User: The target is a GIY-YIG nuclease family protein from Chloroflexota.

Target sequence: MPLSKIPTGTYVLLLHLPDNQTITVGKLGTFDFPAGWYTYIGSAFGAGGLLGRIKHHLQPPDKPHWHIDYLRRHAVVTEIWLSPDTERREAEWVDLMVDIPGAVALIEGFGASDSNKDTHLFYFDLKPSLEDFAVGVHNHFPGAQVLRAFGGS

Starting binder: MKVTFEALSSDGSKITLEIEISEEDYKKHPGKVIDLIIKKIKAKTEKDKKKYQEQLAKRSKDPKFAELFSVFYKFVQLMQEAMEQ

Folding the sequences together gives this model.
């Protein structure tokens, strides 16, 4: 199997932040992050594909590289939502996330250096549902496969 | 610890795969957790492959079950290819 068969696509990291935090996010600034739930939307079209990018996001964030690495020092990734795709859908997934009830765009520019969207990070007071988000994905992309990985105790 | 993988179809149906990873392996190799998960998925899916093929044969006229098992095998394929890096 050639390297071009490593799956590419779009993903969401679902994070839980147990306590309010004030965090400096690289050069973006210093912000107050309320306790609760966060979704971070990204895509993986480099050589390692979805799996390589997600492996990186699950490494200890000792030397932060992306904006999300600063939040990951305090928040725990509880779920990973992903959809293998040869097409870039990250911007469309951001638009779909904006429409989920309760989504709040707290921090302009977060994860958006290569994007025309205001932010790729959304805050929720209550844990967002993949089932609700997947409805939008399937409506826009009827052939899409939506996968979830999460850990137990 | 348990890791659960789910594939959701457009009609709201889902397939669930649960893998257990020892906390000792996790503590011993914290930077390789994803590699350990992929290895467990591959071993689990090879073990279960015949079981899923039997279930598909029994329910081949129900397209909901055929779709669910097709998505599950695709998930397995993606994970197996990732392990070959």
């Amino acid at each position: 199997m050639p390297l071009s068969k490593i799956p590419t696509g779009t993903y969401v990291l679902l994070l839980h932040l147990p306590d309010n935090q004030t965090i400096t996010v690289g050069k973006l600034g210093t912000f107050d992050f309320p306790a609760g739930w966060y979704t971070y939307i990204g895509s993986a079209f480099g050589a390692g594909g979805l799996l390589g990018r997600i492996k990186h996001h699950l490494q200890p964030p000792d030397k932060p590289h992306w904006h999300i690495d600063y939040l990951r020092r305090h928040a725990v990734v509880t779920e990973i939502w992903l959809s293998p795709d040869t097409e870039r859908r990250e911007a469309e997934w951001v638009d779909l996330m904006v429409d989920i009830p309760g989504a709040v765009a707290l921090i302009e520019g977060f994860g958006a250096s290569d994007s025309n969207k205001d932010t790729h990070l959304f805050y929720f007071d209550l844990k967002p549902s993949l089932e609700d988000f997947a409805v939008g994905v399937h409506n826009h992309f009827p052939g899409a496969q939506v996968l979830r990985a999460f850990g137990g105790s | 610890m348990k890791v659960t993988f789910e594939a959701l179809s457009s009609d709201g149906s889902k397939i669930t795969l649960e893998i257990e990873i020892s906390e000792e392996d996790y503590k011993k190799h914290p930077g390789k957790v994803i590699d350990l998960i992929i290895k467990k998925i591959k071993a689990k899916t090879e073990k279960d492959k015949k079981k899923y093929q039997e279930q598909l044969a029994k329910r081949s006229k129900d397209p909901k079950f055929a779709e669910l098992f097709s998505v599950f095998y695709k998930f397995v394929q993606l994970m197996q290819e990732a392990m070959e890096q």

Advisor: Structures and outcomes here are computed rather than measured, with each effect reflecting how a model rates the predicted interface.

User: What happens on changing the binder's lysine 2 to tyrosine, leucine 8 to alanine and alanine 82 to leucine?

Advisor: These edits are predicted to weaken binding. Neither this variant nor the starting binder is placed reliably on the target, so contacts cannot say why.

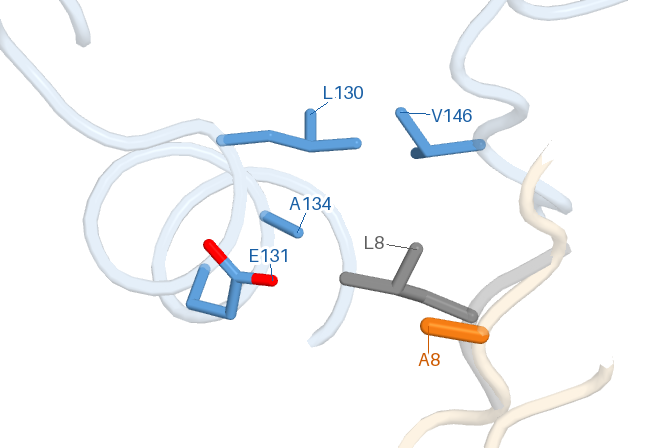
Leucine 8 to alanine, with the old side chain gray, the new one orange, and target residues including Leu130 and Glu131 blue. Here and below, any dashes link polar atoms that lie close in one sampled model; the text follows the consensus of the predictions, so the two can differ.

User: What about leucine 8 to tryptophan, serine 10 to histidine, lysine 74 to leucine and glutamate 81 to tyrosine?

Advisor: This variant is expected to be a weaker binder than the start. The edits add rings and remove charges, but its placement stays uncertain.

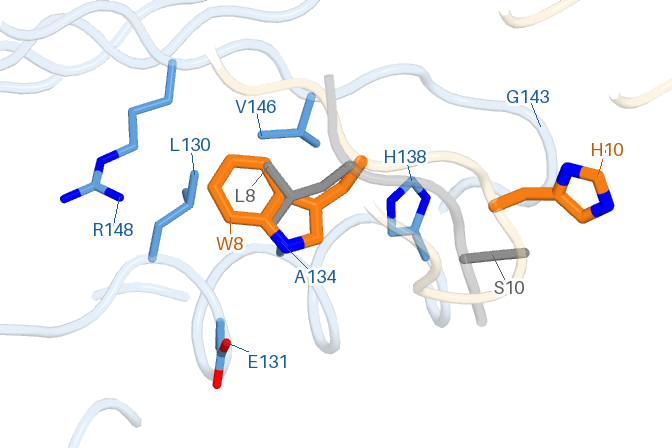
Leucine 8 to tryptophan and serine 10 to histidine, near target Leu130, Glu131 and His138.

User: And aspartate 35 to tyrosine, valine 71 to asparagine and leucine 78 to glutamine?

Advisor: It is predicted to bind more weakly. Two hydrophobic residues in the binder's third helix turn polar, with no dependable contacts to interpret.

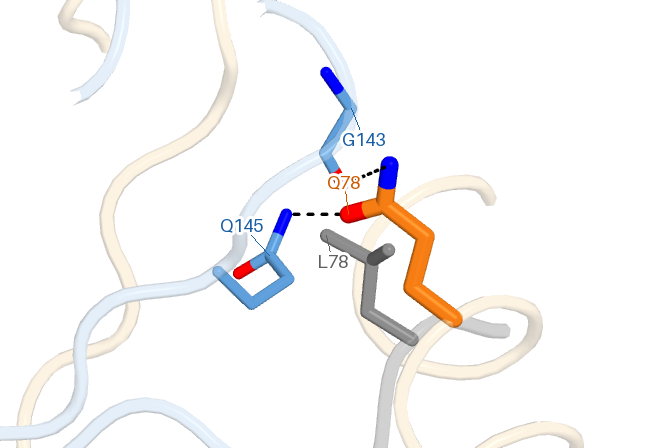
Leucine 78 to glutamine near target Gly143 and Gln145, with the old binder overlaid on the new pose.

User: Phenylalanine 5 to valine, leucine 8 to glutamine, leucine 78 to aspartate and glutamate 81 to phenylalanine?

Advisor: Weaker binding is predicted for these edits in the first strand and third helix. The docking remains unresolved.

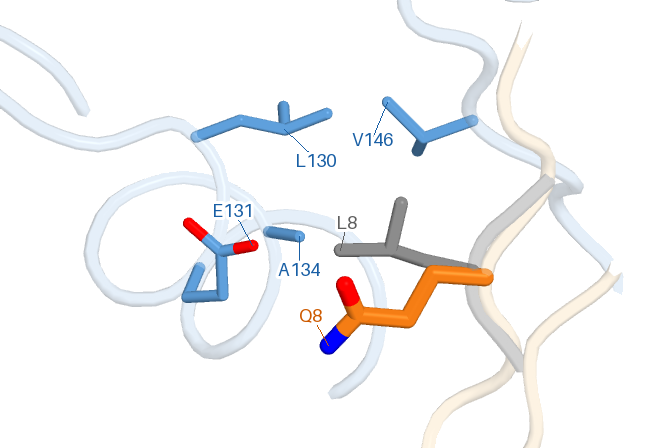
Leucine 8 to glutamine, near target Leu130, Glu131 and Val146.

User: How do threonine 4 to lysine, glutamate 6 to aspartate and glutamine 55 to glutamate fare?

Advisor: Predicted binding is about the same, still without a trustworthy pose. The start remains the best design so far.

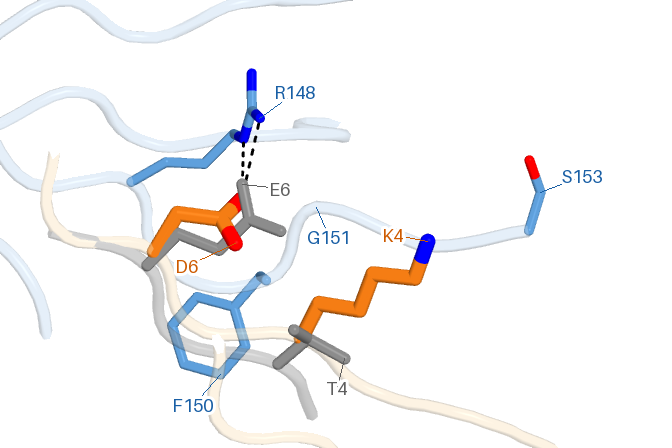
Glutamate 6 to aspartate and threonine 4 to lysine, near target Arg148, Phe150 and Gly151.

User: Lysine 2 to histidine, glycine 31 to asparagine, isoleucine 38 to arginine and glutamine 85 to phenylalanine?

Advisor: The set is predicted to weaken binding. It puts a charge at a hydrophobic position in the first helix, but the structure is too uncertain to assign blame.

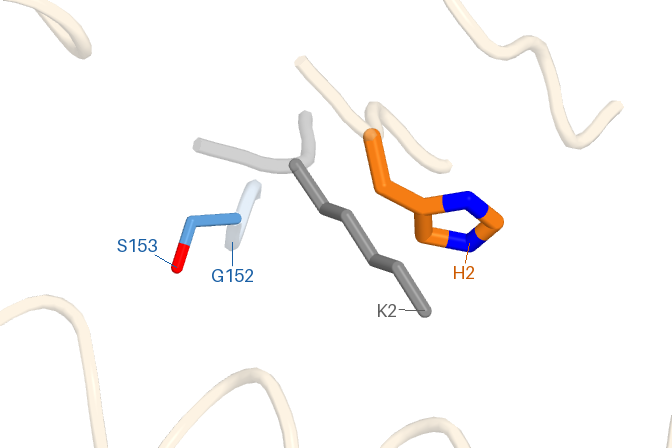
Lysine 2 to histidine, near target Gly152 and Ser153.

User: What of phenylalanine 5 to arginine, alanine 7 to phenylalanine and glutamine 85 to phenylalanine?

Advisor: A weaker binder is expected. What the altered first strand and tail touch is unclear.

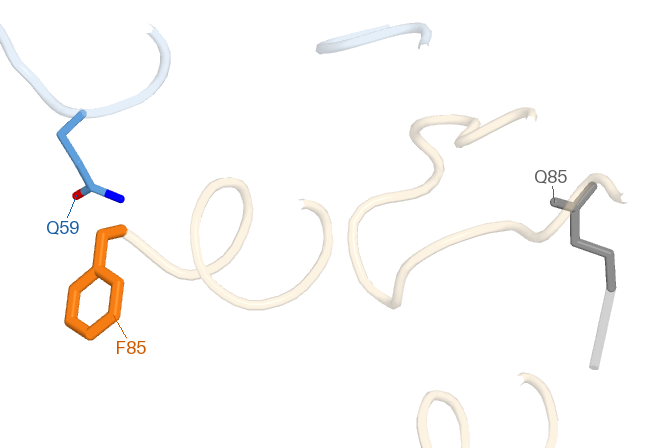
Glutamine 85 to phenylalanine near target Gln59, with the old binder overlaid on the new pose.

User: And valine 3 to histidine alone?

Advisor: This first-strand edit is predicted to weaken binding. Histidine generally favors strands less than valine does, though no reliable pose supports an explanation.

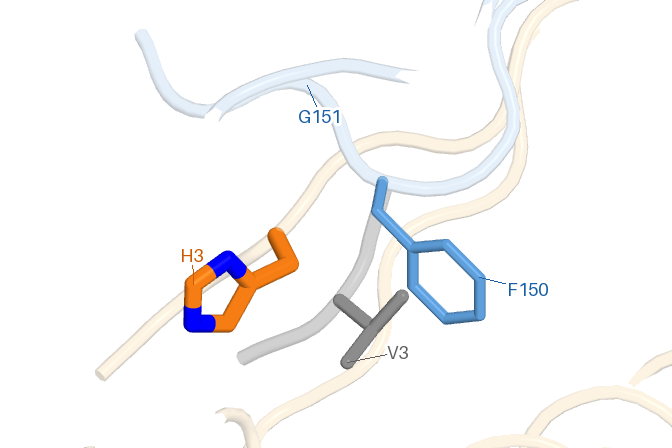
Valine 3 to histidine, near target Phe150 and Gly151.

User: Threonine 4 to lysine alone?

Advisor: Binding is predicted to stay much the same, so the edit is dropped. A credible pose does appear, with binder Lys4 against target Gly151 and hydrogen bonded to target Phe150. That bond joins backbones, so it needs no lysine side chain.

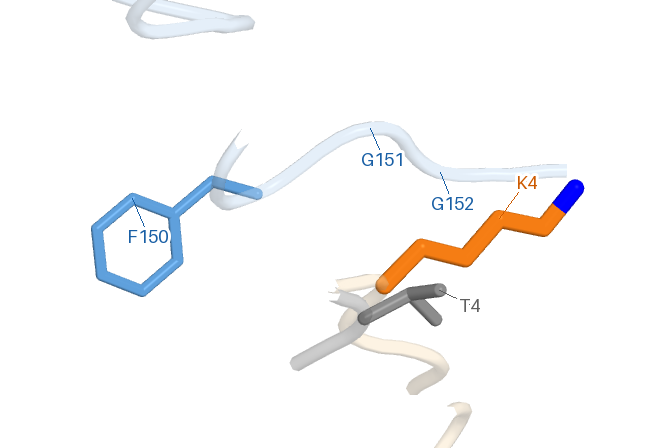
Threonine 4 to lysine, near target Phe150, Gly151 and Gly152.

User: Glutamine 55 to glutamate alone?

Advisor: No real change is predicted, and the start stands. Binder Glu55, in the second helix, makes no lasting contact with the target, which may be why its charge matters little.

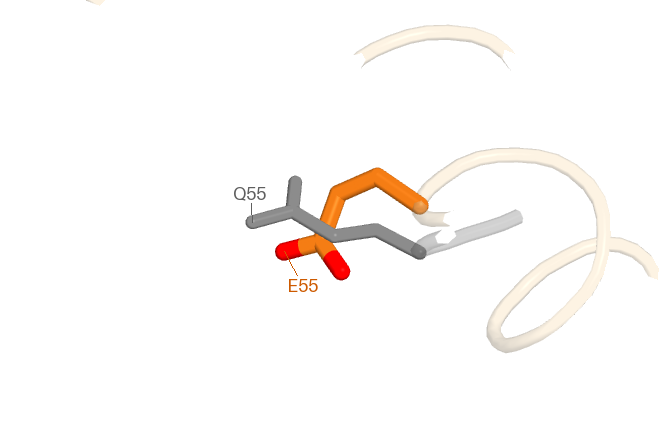
Glutamine 55 to glutamate, with no target residue close enough to draw.

User: What about valine 3 to histidine, alanine 7 to lysine and isoleucine 38 to leucine?

Advisor: This variant is predicted to bind far more tightly and becomes the best design so far. Where the start had no settled position, binder Leu38 in the first helix now nestles against target Ile6, Gly48 and Leu51, a largely hydrophobic patch. In the first strand, binder Lys7 lies along target Gln145 and Leu147, while binder His3 only grazes target Phe150 and Gly151. The histidine edit was unfavorable alone, so the gain probably involves one or both of the others.

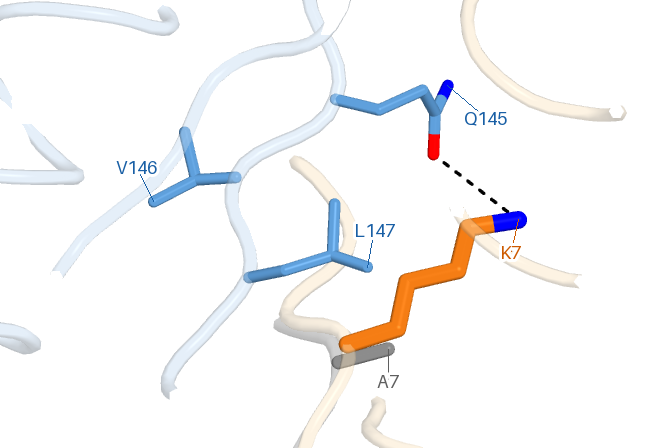
Alanine 7 to lysine, near target Gln145, Val146 and Leu147.

User: From there, proline 30 to serine?

Advisor: It is predicted to strengthen binding and is kept. In the first helix, proline brushed target Leu58 and Phe150, and serine brushes only Leu58. Elsewhere, binder Phe72 gains target Leu51 and Ile54, and binder Val76 gains target Pro7, while some contacts with target Phe150 and Gly151 disappear. Removing the rigid proline may let the helices settle better.

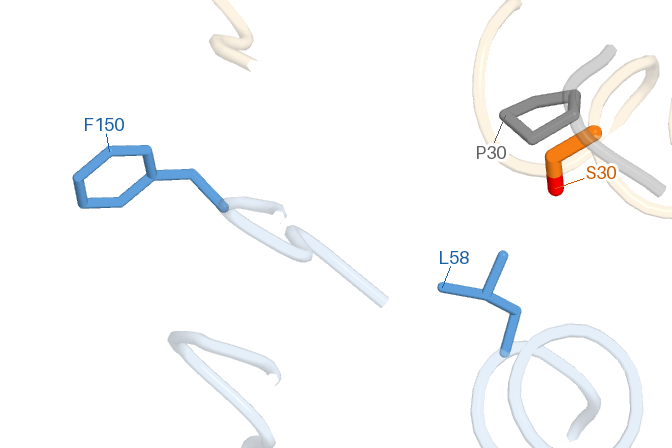
Proline 30 to serine, near target Leu58 and Phe150.

User: Isoleucine 41 to leucine?

Advisor: Predicted binding is essentially unchanged, so isoleucine stays. Both side chains reach from the first helix to target Leu3, Lys5 and Ile6, and leucine adds target Ser4. Either hydrophobic shape seems to fit.

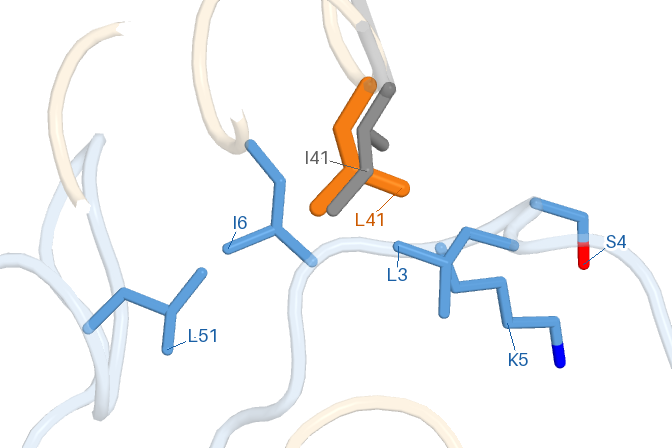
Isoleucine 41 to leucine, near target Leu3, Ser4, Lys5 and Ile6.

User: Isoleucine 41 to aspartate, glutamine 77 to alanine and methionine 83 to tyrosine?

Advisor: This is expected to be a weaker binder and is set aside. Binder Asp41 keeps target Ile6 but loses Leu3 and Lys5. Binder Ala77 gives up target Leu3 and a hydrogen bond to the target's Met1 backbone. Binder Tyr83 retains methionine's partners and adds target Lys5 and a hydrogen bond to Thr8. Lost packing and a charge beside hydrophobic residues may outweigh the additions, but no edit is isolated.

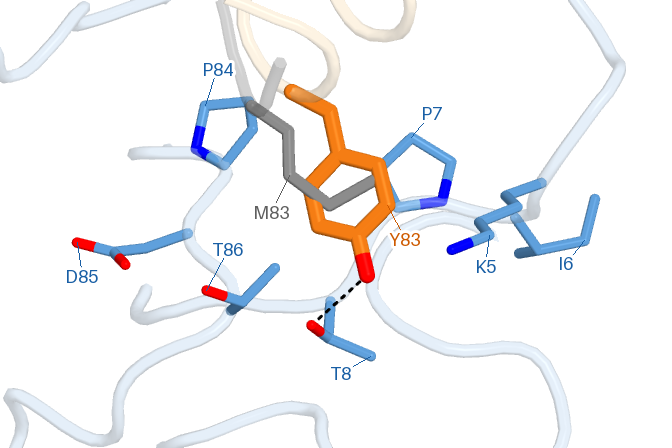
Methionine 83 to tyrosine, near target Pro7, Thr8 and Pro84.

User: Phenylalanine 5 to valine, phenylalanine 72 to isoleucine, leucine 78 to phenylalanine and glutamine 80 to leucine?

Advisor: Together they are predicted to weaken binding, and none is kept. Binder Val5 loses target Ala149, and binder Ile72 loses target Leu51 and Ile54. Binder Leu80 still touches the target but cannot replace glutamine's hydrogen bonds to the target backbone at Pro2, Ser4 and Lys5. Fuller contact between binder Phe78 and target Leu147 apparently fails to compensate.

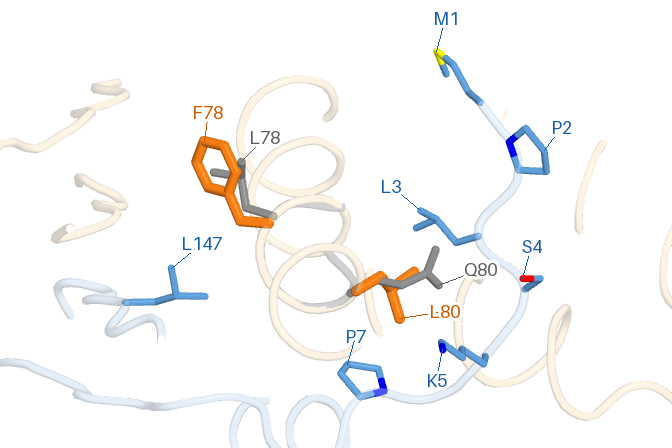
Glutamine 80 to leucine and leucine 78 to phenylalanine, near target Leu3, Lys5, Pro7 and Leu147.

User: Tyrosine 26 to leucine, serine 30 to isoleucine, isoleucine 41 to leucine and lysine 42 to asparagine?

Advisor: Tighter binding is predicted, making this the best design so far. All four lie in the first helix. Binder residue 26 shifts from target Leu58 to Phe150, and binder Ile30 rests on both, where serine hardly reached Leu58. Binder Leu41 adds target Ser4, while binder Asn42 loosens lysine's contact with target Ile6. Binder Thr4 and Phe5 also regain target Gly151 and Phe150, respectively. Better hydrophobic cover around target Leu58 and Phe150 is a plausible cause, since the edit at 41 was neutral alone.

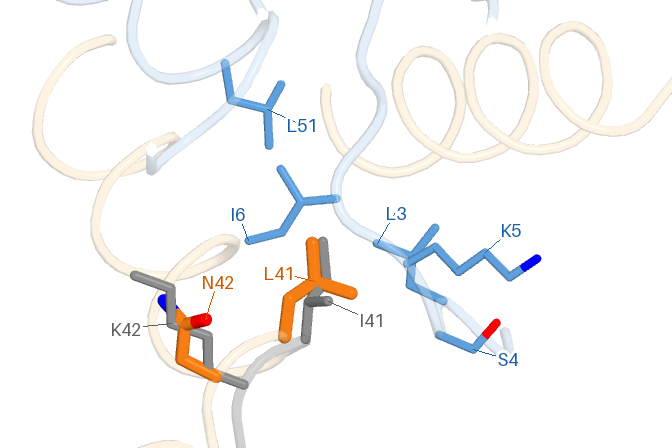
Isoleucine 41 to leucine and lysine 42 to asparagine, near target Leu3, Lys5 and Ile6.

User: Glutamine 80 to arginine?

Advisor: It is predicted to bind about equally well, so glutamine stays. In the third helix, arginine trades hydrogen bonds to the target backbone at Pro2, Ser4 and Lys5 for bonding at Leu3 and packing against Pro7. A long hydrogen bond donor may be enough here.

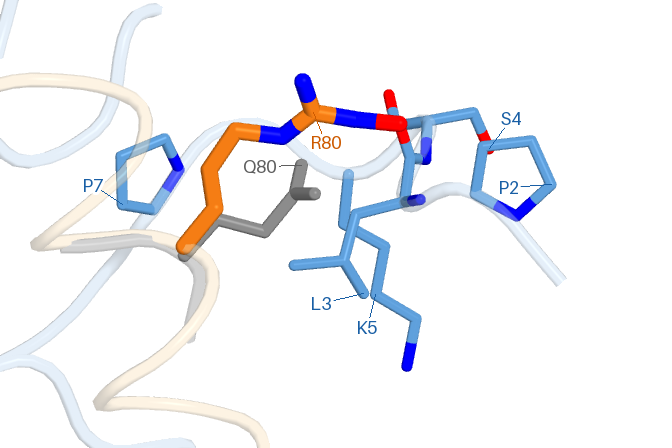
Glutamine 80 to arginine, near target Pro2, Leu3 and Pro7.

User: Methionine 1 to arginine, phenylalanine 5 to alanine, glutamate 6 to glutamine and isoleucine 30 to proline?

Advisor: This trial is predicted to weaken binding greatly. Binder Arg1 loses target Ser153, binder Ala5 loses target Ala149 and Phe150, and binder Pro30 leaves target Phe150 and merely skims Leu58. Binder Gln6 still hydrogen bonds to target Arg148 but forfeits the salt bridge. These losses probably add up, though their shares are unknown.

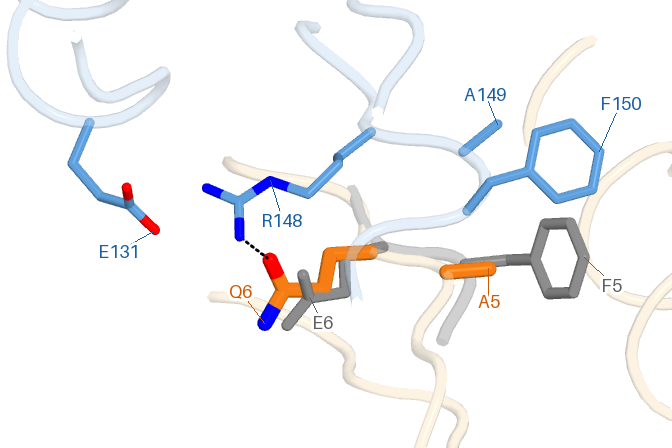
Glutamate 6 to glutamine and phenylalanine 5 to alanine, near target Arg148, Ala149 and Phe150.

User: Which design is best overall, and what does this target want?

Advisor: The best design is: MKHTFEKLSSDGSKITLEIEISEEDLKKHIGKVIDLILKKLNAKTEKDKKKYQEQLAKRSKDPKFAELFSVFYKFVQLMQEAMEQ

It carries His3, Lys7, Leu26, Ile30, Leu38, Leu41 and Asn42, and is predicted to bind far more tightly than the start.

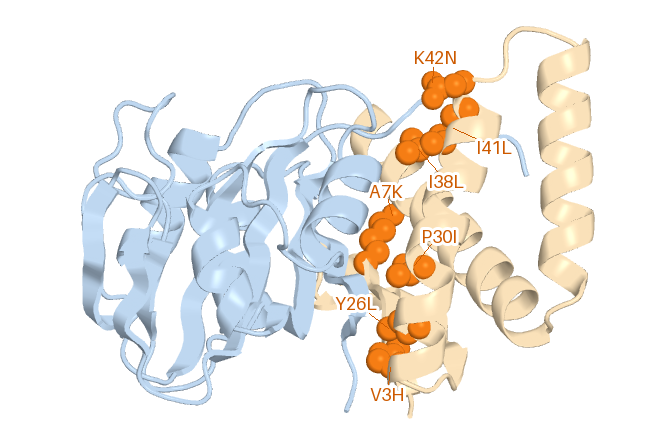
The final complex, with the target pale blue, the binder pale orange and side chains that differ from the start as orange spheres.

The predictions favor a binder strand whose backbone at positions 4, 6 and 8 pairs with the target strand from Val146 to Gly151. Along it, they favor an aromatic residue at binder position 5 against target Ala149 and Phe150, an acid at 6 facing target Arg148, and leucine at 8 against target Leu130.

In the binder's first helix, they favor aliphatic side chains at 26 and 30 for target Leu58 and Phe150, and at 34, 38 and 41 for the patch around target Leu3, Ile6 and Leu51. In the third, binder Phe72, Phe75, Val76, Met79 and Met83 extend the hydrophobic face, while glutamine or arginine at 80 bonds to the target's N-terminal backbone.

The predictions disfavor proline at binder position 30. Small residues at 5, aspartate at 41, and losing the ring at 72 or the donor at 80 also look worth avoiding, although these appear only alongside other edits.